# Reshaping a minibinder against a response regulator receiver domain

The starting design is a helical, 79-residue minibinder that rests its third helix against the target, the receiver domain of a signal transduction response regulator from Pirellulaceae.

Target sequence: MSSKFEVLSAEDDPDIQFAIEIVLTQAGYGVTKVSNGRELLHVAGATRPDMILLDLRMPIVSGQEALAILKEDVATESIPVVVLSASPGDCASMLDQGADFFFSKPFESQALLDAVDACKNKSDFH

Starting binder: MKIAKKIFKKGREKADEIKDPEEFAKEIVKSILEKIPNISDKQLARFKMTVYTAAMAAGKSQEEAEEIVKLGLEILKEQ

Predicted structure:
């Protein structure tokens, strides 16, 4: 078992995924990378990460489809999910589907770090 | 996420009523402080993300939501 806070990052753009990995690993977080919704669902069930960072636009299984499945499955429903989207209009519907937080693309490193820290320090806002 | 979800709902309920970013930030921060009267340094990221997500859920643009977070932090400092 890792002692690090483990983030599962689901993003199909390799440049964005690399930037996410660098920012989070430099802050001391563990990062597992997937590039499509099917892989996300498999890895989330197998590794049970501490949180999921979910891009909505992914091949094979979309981020919206993946979110619904994650929140319907007893094995993964409790994992906090932060949604990333280039479309601000997605926010309310993703929250209704069980997302914990939302932030827009493009994003600054601090926004990413704030989102992860928010999921890590959950007791006082639960 | 009991508290955060209540704050997101408050933001959506106030979206049409409160158009001014400063007044929106005051309403959201007030709602947070009613539940958590003292925000510690280690809670700051969750405070910022809660305010930001509430603004986005209320239909604010990314730029407006970022401004609302900055205003919320200023309001918090004045406590």
């Amino acid at each position: 078992m890792s002692s690090k806070f483990e983030v599962l990052s689901a993003e199909d753009d390799p440049d964005i995924q690399f930037a996410i990995e660098i920012v989070l690993t430099q802050a001391g977080y563990g990062v597992t990378k997937v590039s499509n919704g099917r892989e996300l669902l498999h890895v989330a069930g197998a590794t049970r990460p501490d949180m999921i960072l979910l891009d909505l636009r992914m091949p094979i299984v979309s981020g919206q489809e993946a979110l619904a499945i994650l929140k319907e499955d007893v094995a993964t429903e409790s994992i906090p999910v932060v949604v990333l989207s280039a479309s601000p209009g997605d926010c309310a519907s993703m929250l209704d589907q069980g997302a914990d937080f939302f932030f827009s693309k493009p994003f600054e490193s601090q926004a990413l770090l704030d989102a992860v820290d928010a999921c890590k320090n959950k007791s006082d806002f639960h | 996420m009991k508290i955060a979800k209540k704050i997101f709902k408050k933001g959506r309920e106030k979206a049409d009523e409160i158009k001014d970013p400063e007044e929106f930030a005051k309403e959201i921060v007030k709602s947070i402080l009613e539940k958590i009267p003292n925000i510690s340094d280690k809670q700051l990221a969750r405070f910022k993300m809660t305010v930001y997500t509430a603004a986005m859920a209320a239909g604010k643009s990314q730029e407006e939501a970022e401004e609302i977070v900055k205003l919320g932090l200023e309001i918090l400092k004045e406590q």

Every structure here is computed, and every verdict on binding is a prediction from a modeled interface, not a measurement.

Residues numbered up to 79 below are the binder's, and higher numbers are the target's. Along helix 3, M49, Y52, T53 and M56 cover a hydrophobic patch around the target strand F101–F103. R46 lies against F101, A118, K122 and F125, while K48 forms a salt bridge with D114. From helix 1, F8 touches L95 and F101, and R12 pairs with D96. Each variant is compared with its parent, the best design so far.

## A45→V/Y52→R

Is A45→V/Y52→R a gain, a loss or neutral for binding? A large predicted loss. V45 keeps alanine's contacts with D114 and D117, while R52 trades tyrosine's packing against F103 for a salt bridge to D114. T53 also loses its hydrogen bond to the F102 backbone. The new charge pair seems a poor substitute for holding the strand.

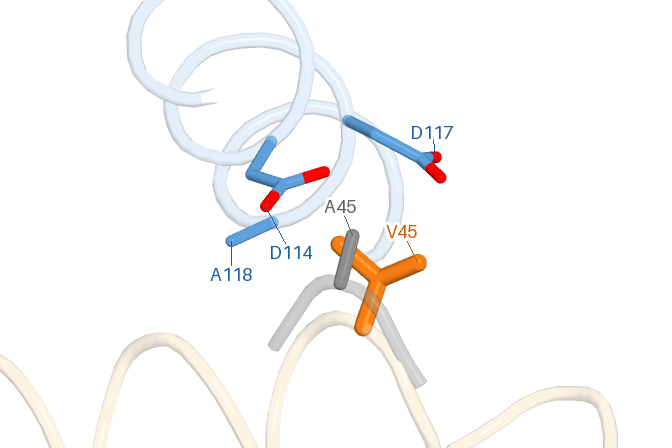
A45→V beside D114, D117 and A118, with the old side chain gray, the new one orange and target residues blue. The close-ups each come from a single predicted structure, whose polar contacts are dashed; only those that persist from model to model count as bonds in the text.

## K42→L/K48→Y/M56→V

Is K42→L/K48→Y/M56→V bad news? Yes, predicted binding suffers badly. The variant cannot be placed reliably on the target. Tyrosine cannot reproduce the K48 salt bridge, and valine may be too small to cover P88, C91 and F102, but neither cause is isolated.

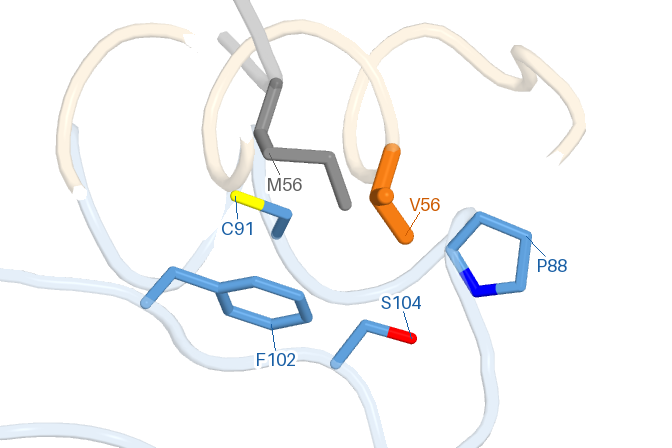
M56→V near target P88, C91, F102 and S104.

## F47→T/M49→F/T53→Y

How does F47→T/M49→F/T53→Y fare against the parent? Far worse, by prediction, with no trustworthy bound arrangement. M49 and T53 both sit against F101 in the parent, so aromatic rings here may overcrowd the center of the interface.

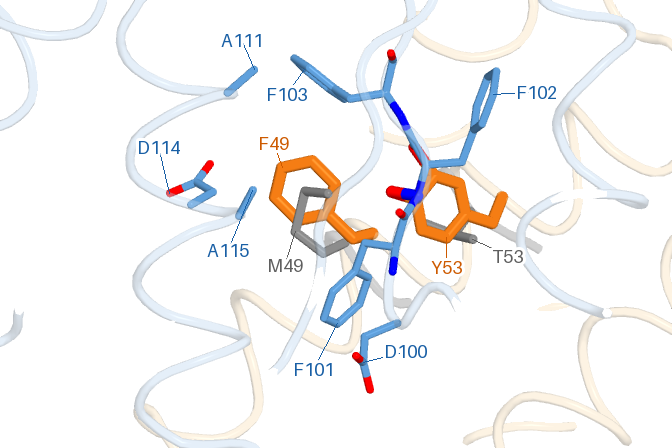
M49→F/T53→Y with target F101–F103, D114 and A115.

## I3→V/T50→W

What happens to affinity with I3→V/T50→W? It is predicted to fall sharply. V3 still touches F125, and W50 presses against F101 and F125, which threonine only grazes. However, F8 and R46 both lose F101, suggesting that the large ring displaces useful packing.

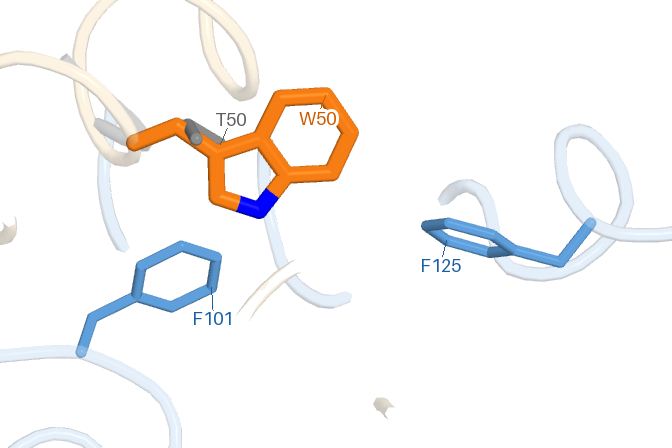
T50→W beside target F101 and F125.

## K5→I/Q43→N/T53→F

Good or bad for binding: K5→I/Q43→N/T53→F? Very bad, the prediction says, and the binder's placement becomes uncertain. The parent's T53 fits against L95 and F101 and hydrogen-bonds to the F102 backbone. Phenylalanine adds bulk and removes the hydroxyl, a plausible problem, though the other changes may contribute.

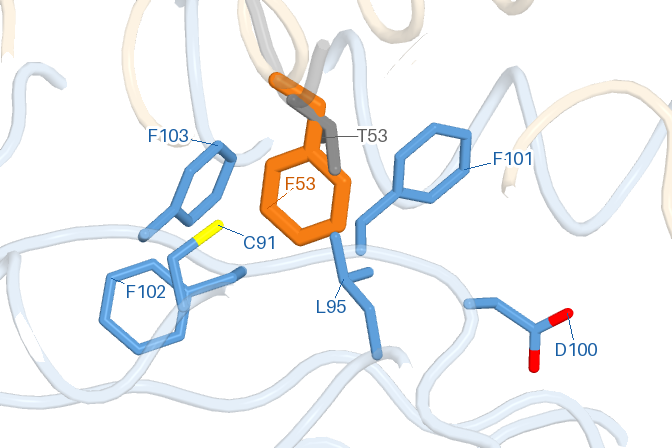
T53→F among target C91, L95 and F101–F103.

## A45→N/F47→W

Does A45→N/F47→W count as a gain, a loss or neither? A large loss in computed binding. N45 gains a hydrogen bond to D117 but gives up alanine's contact with D114. W47, like phenylalanine, only brushes F125, and I3 loses its hold on that ring. Extra bulk at either position may shift the fit.

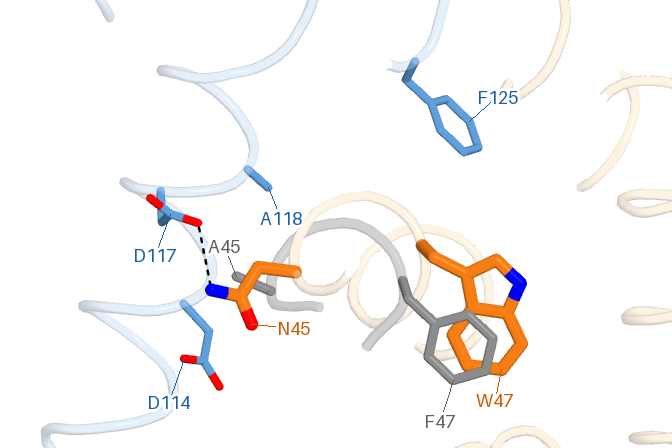
A45→N/F47→W with target D114, D117, A118 and F125.

## F8→L/Y52→H/Q62→L

Does F8→L/Y52→H/Q62→L spell trouble? Yes, modeled binding drops steeply. H52 still meets F103, but L8 reaches only L95, and R46 also loses F101. L62 touches S104 without glutamine's hydrogen bonds to S104 and the P106 backbone. Both the thinner cover over F101 and the missing polar contacts could matter.

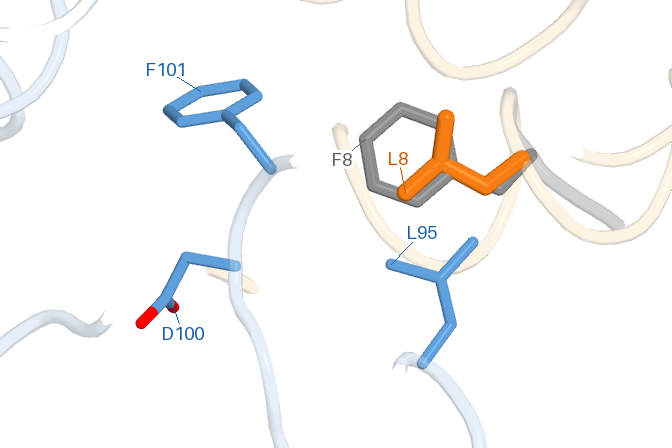
F8→L near target L95, D100 and F101.

## I36→V/K42→E/M56→I

How does I36→V/K42→E/M56→I compare with the parent? It is predicted to fare better and becomes the new parent. V36 retains F125, I56 retains P88, C91 and F102, and the E42 backbone hydrogen-bonds to N121. Nearby, M49 now reaches F103 and Y52 hydrogen-bonds to S104. Helix 3 appears better seated on the strand, though no single change can claim the credit.

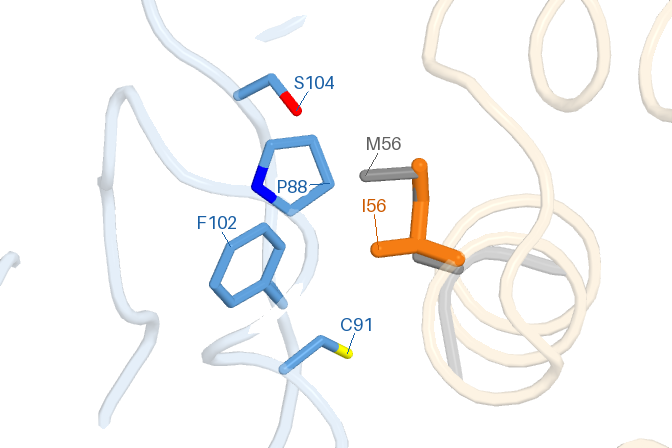
M56→I beside target P88, C91, F102 and S104.

## R12→I/A45→L/Y52→K

Where does affinity go with R12→I/A45→L/Y52→K? Far down, by prediction, and no dependable complex emerges. The changes remove the charge that pairs with D96 and the ring that lies on F102 and F103. They also put a larger, oily side chain where alanine meets the acidic D114 and D117. Any of these could hurt.

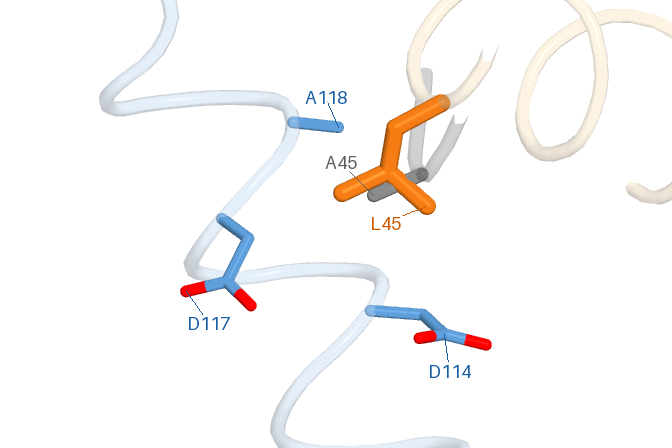
A45→L near target D114, D117 and A118.

## E42→K/A57→E/S61→D

Is E42→K/A57→E/S61→D good or bad? Very bad for predicted binding. K42 keeps the backbone bond to N121, and position 61 stays off the target. E57 pushes against C91, A92 and L95, which alanine hardly reaches, while R12 loses A92 and M1 loses F101. Placing a charge on that nonpolar surface is probably costly.

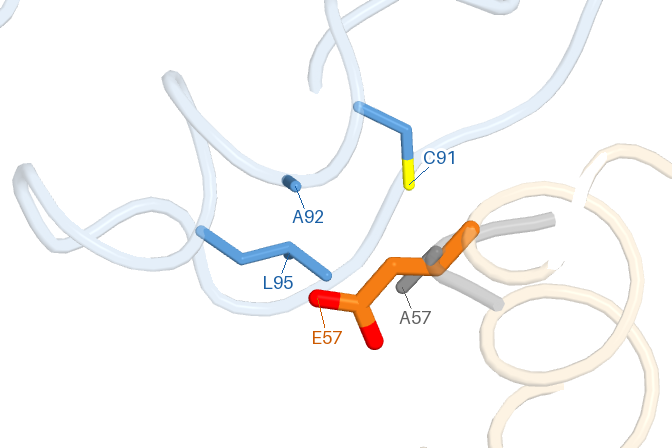
A57→E with target C91, A92 and L95.

## E42→I/T53→S

Gain, loss or neutral: E42→I/T53→S? A large predicted loss. I42 swaps the backbone bond to N121 for contact with F125. S53 preserves the hydrogen bond to F102 but no longer touches L95 or F101. Threonine's methyl group therefore looks useful, although this pair does not isolate it.

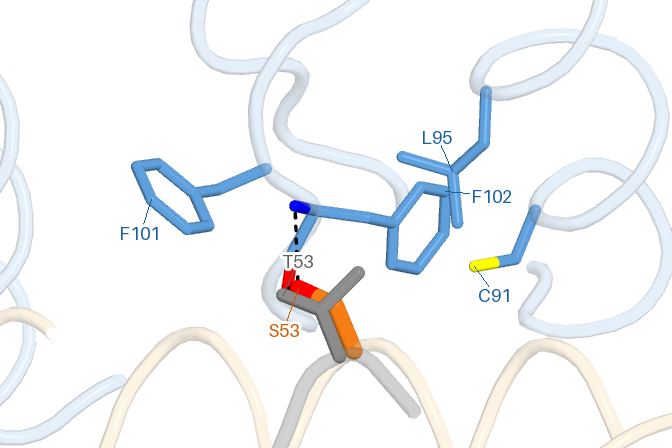
T53→S among target C91, L95, F101 and F102.

## S31→E/E78→N

Is S31→E/E78→N bad news for binding? No, predicted binding rises, and both changes carry forward. The positions lie in helices 2 and 4, and neither has a lasting contact with the target before or after. The contacts do not explain this gain.

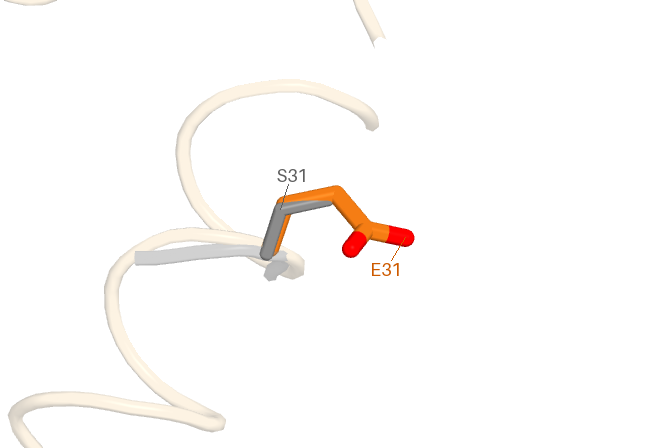
S31→E, with no target residue close enough to draw.

## I3→Y/F47→L/Q62→E

How does I3→Y/F47→L/Q62→E fare? Far worse than its parent, in the computed comparison. Y3 still meets F125, and L47 remains marginal. E62 touches P88 and hydrogen-bonds to S104 in place of the P106 backbone. Elsewhere, I39 loses F125 and R46 loses F101, so the damage may be indirect.

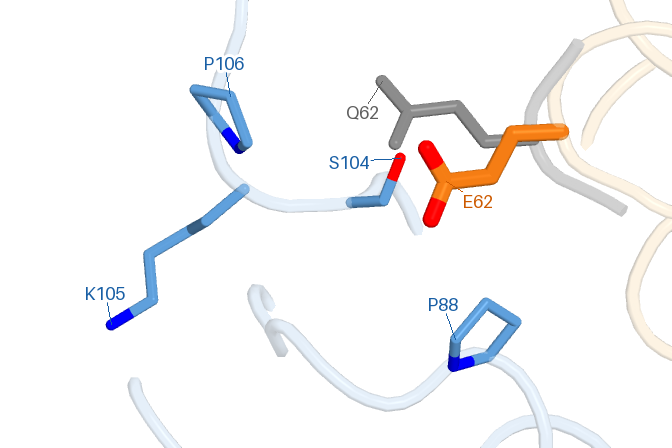
Q62→E near target P88, S104, K105 and P106.

## K6→E/M49→A/Q62→S

What does K6→E/M49→A/Q62→S do to affinity? Predicted affinity holds about steady, and the parent stays. Position 6 makes no stable target contact. A49 keeps F101 and F103 but gives up D114, A115 and A118, while S62 bonds to S104 rather than P106. Either methionine's reach is dispensable or the other changes compensate.

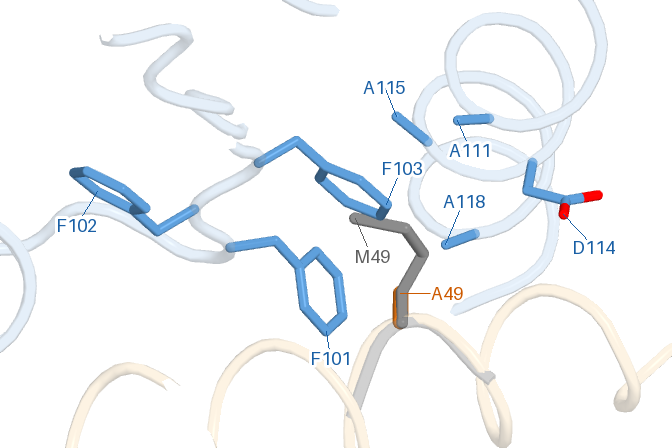
M49→A with target F101–F103, D114, A115 and A118.

## M1→L/Q43→H/R46→T

Good or bad: M1→L/Q43→H/R46→T? Bad for modeled binding. L1 picks up D100, F101 and D124, and H43 adds H126 and a bond to the F125 backbone. But T46 lacks arginine's contact with F101 and its hydrogen bonds to the A118 and F125 backbones. Those losses may outweigh the gains at the edge.

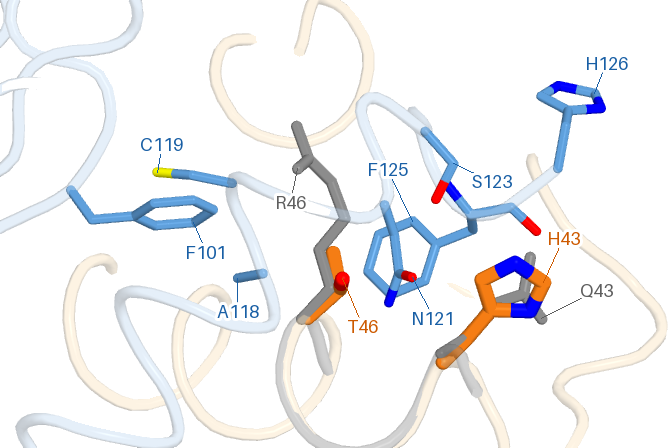
R46→T/Q43→H near target F101, A118, F125 and H126.

## A4→P/A15→G/Q62→N

Is A4→P/A15→G/Q62→N a gain, a loss or neutral? A predicted gain, making this the parent. Alanine 4 only skims H126, whereas P4 nestles against F101 and F125. It sits near the start of helix 1, where helices generally tolerate proline. N62 hydrogen-bonds to S104 instead of P106, and G15 stays off the target. The proline packing is an attractive explanation, but it is not tested alone.

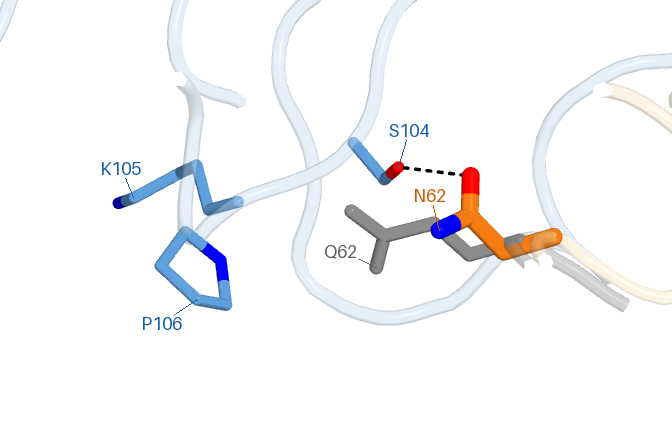
Q62→N beside target S104, K105 and P106.

## P4→A/R46→F/I56→M

Does P4→A/R46→F/I56→M hurt? Yes, binding is expected to suffer greatly. A4 loses proline's packing, I3 lets go of H126, and K2 loses its salt bridge to D100. M56 touches the same residues as isoleucine. F46 keeps arginine's packing partners but not its hydrogen bonds, again hinting that those bonds matter.

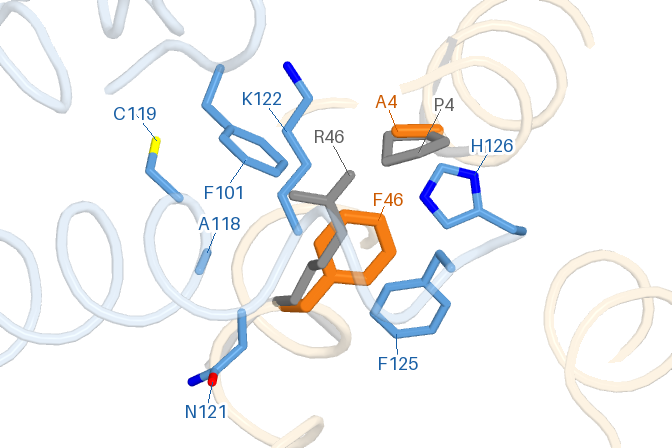
R46→F/P4→A with target F101, A118, K122, F125 and H126.

## F8→M/K48→P

How does F8→M/K48→P compare with the parent? It is predicted to fare far worse. M8 holds L95 but loses F101, as leucine does. P48 forfeits the D114 salt bridge, and a proline within helix 3 may distort it. Helix 1 also loosens its contacts with A99, F125 and H126, which new contacts at N121 apparently cannot offset.

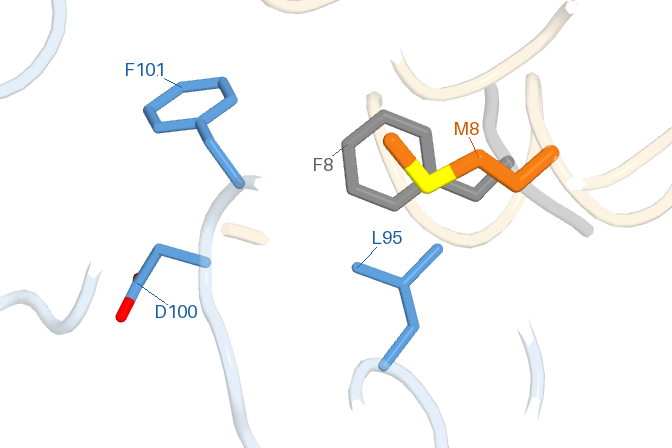
F8→M near target L95, D100 and F101.

## The resulting design

The best design overall is the A4→P/A15→G/Q62→N variant, which also inherits I36→V/K42→E/M56→I and S31→E/E78→N. It is predicted to bind far better than the start, and its interface is modeled with confidence.

Final binder: MKIPKKIFKKGREKGDEIKDPEEFAKEIVKEILEKVPNISDEQLARFKMTVYTAAIAAGKSNEEAEEIVKLGLEILKNQ

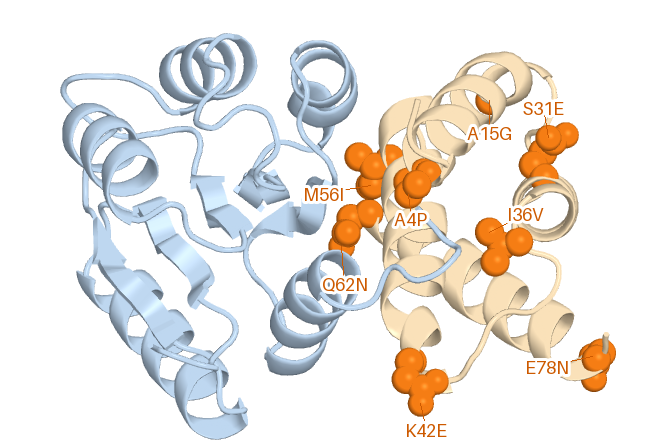
The final complex, with the target pale blue, the binder pale orange and side chains that differ from the start as orange spheres.

## What this target wants

The predictions favor a helix laid along the target's F101–F103 strand, mixing close hydrophobic packing with hydrogen bonds to exposed backbone. Because the changes come in groups, preferences at single positions remain inferences.

On helix 3, they favor arginine at 46 to pack and bond at once, a small alanine at 45, tyrosine at 52 for F102, F103 and S104, threonine at 53 for both methyl and hydroxyl, and isoleucine at 56. Methionine at 49 covers a broad area, though alanine is tolerated in one combination.

Around that core, they favor phenylalanine at 8 against L95 and F101, proline at 4 against F101 and F125, and aliphatic side chains at 3, 32, 36 and 39 around F125. R12 and K48 supply positive partners for D96 and D114, and a short polar side chain at 62 suits S104.

The predictions disfavor large rings at 50 and 53, bigger side chains at 45, a negative charge at 57, proline within helix 3, and changes that draw F8 or R46 away from F101, even when new contacts appear elsewhere.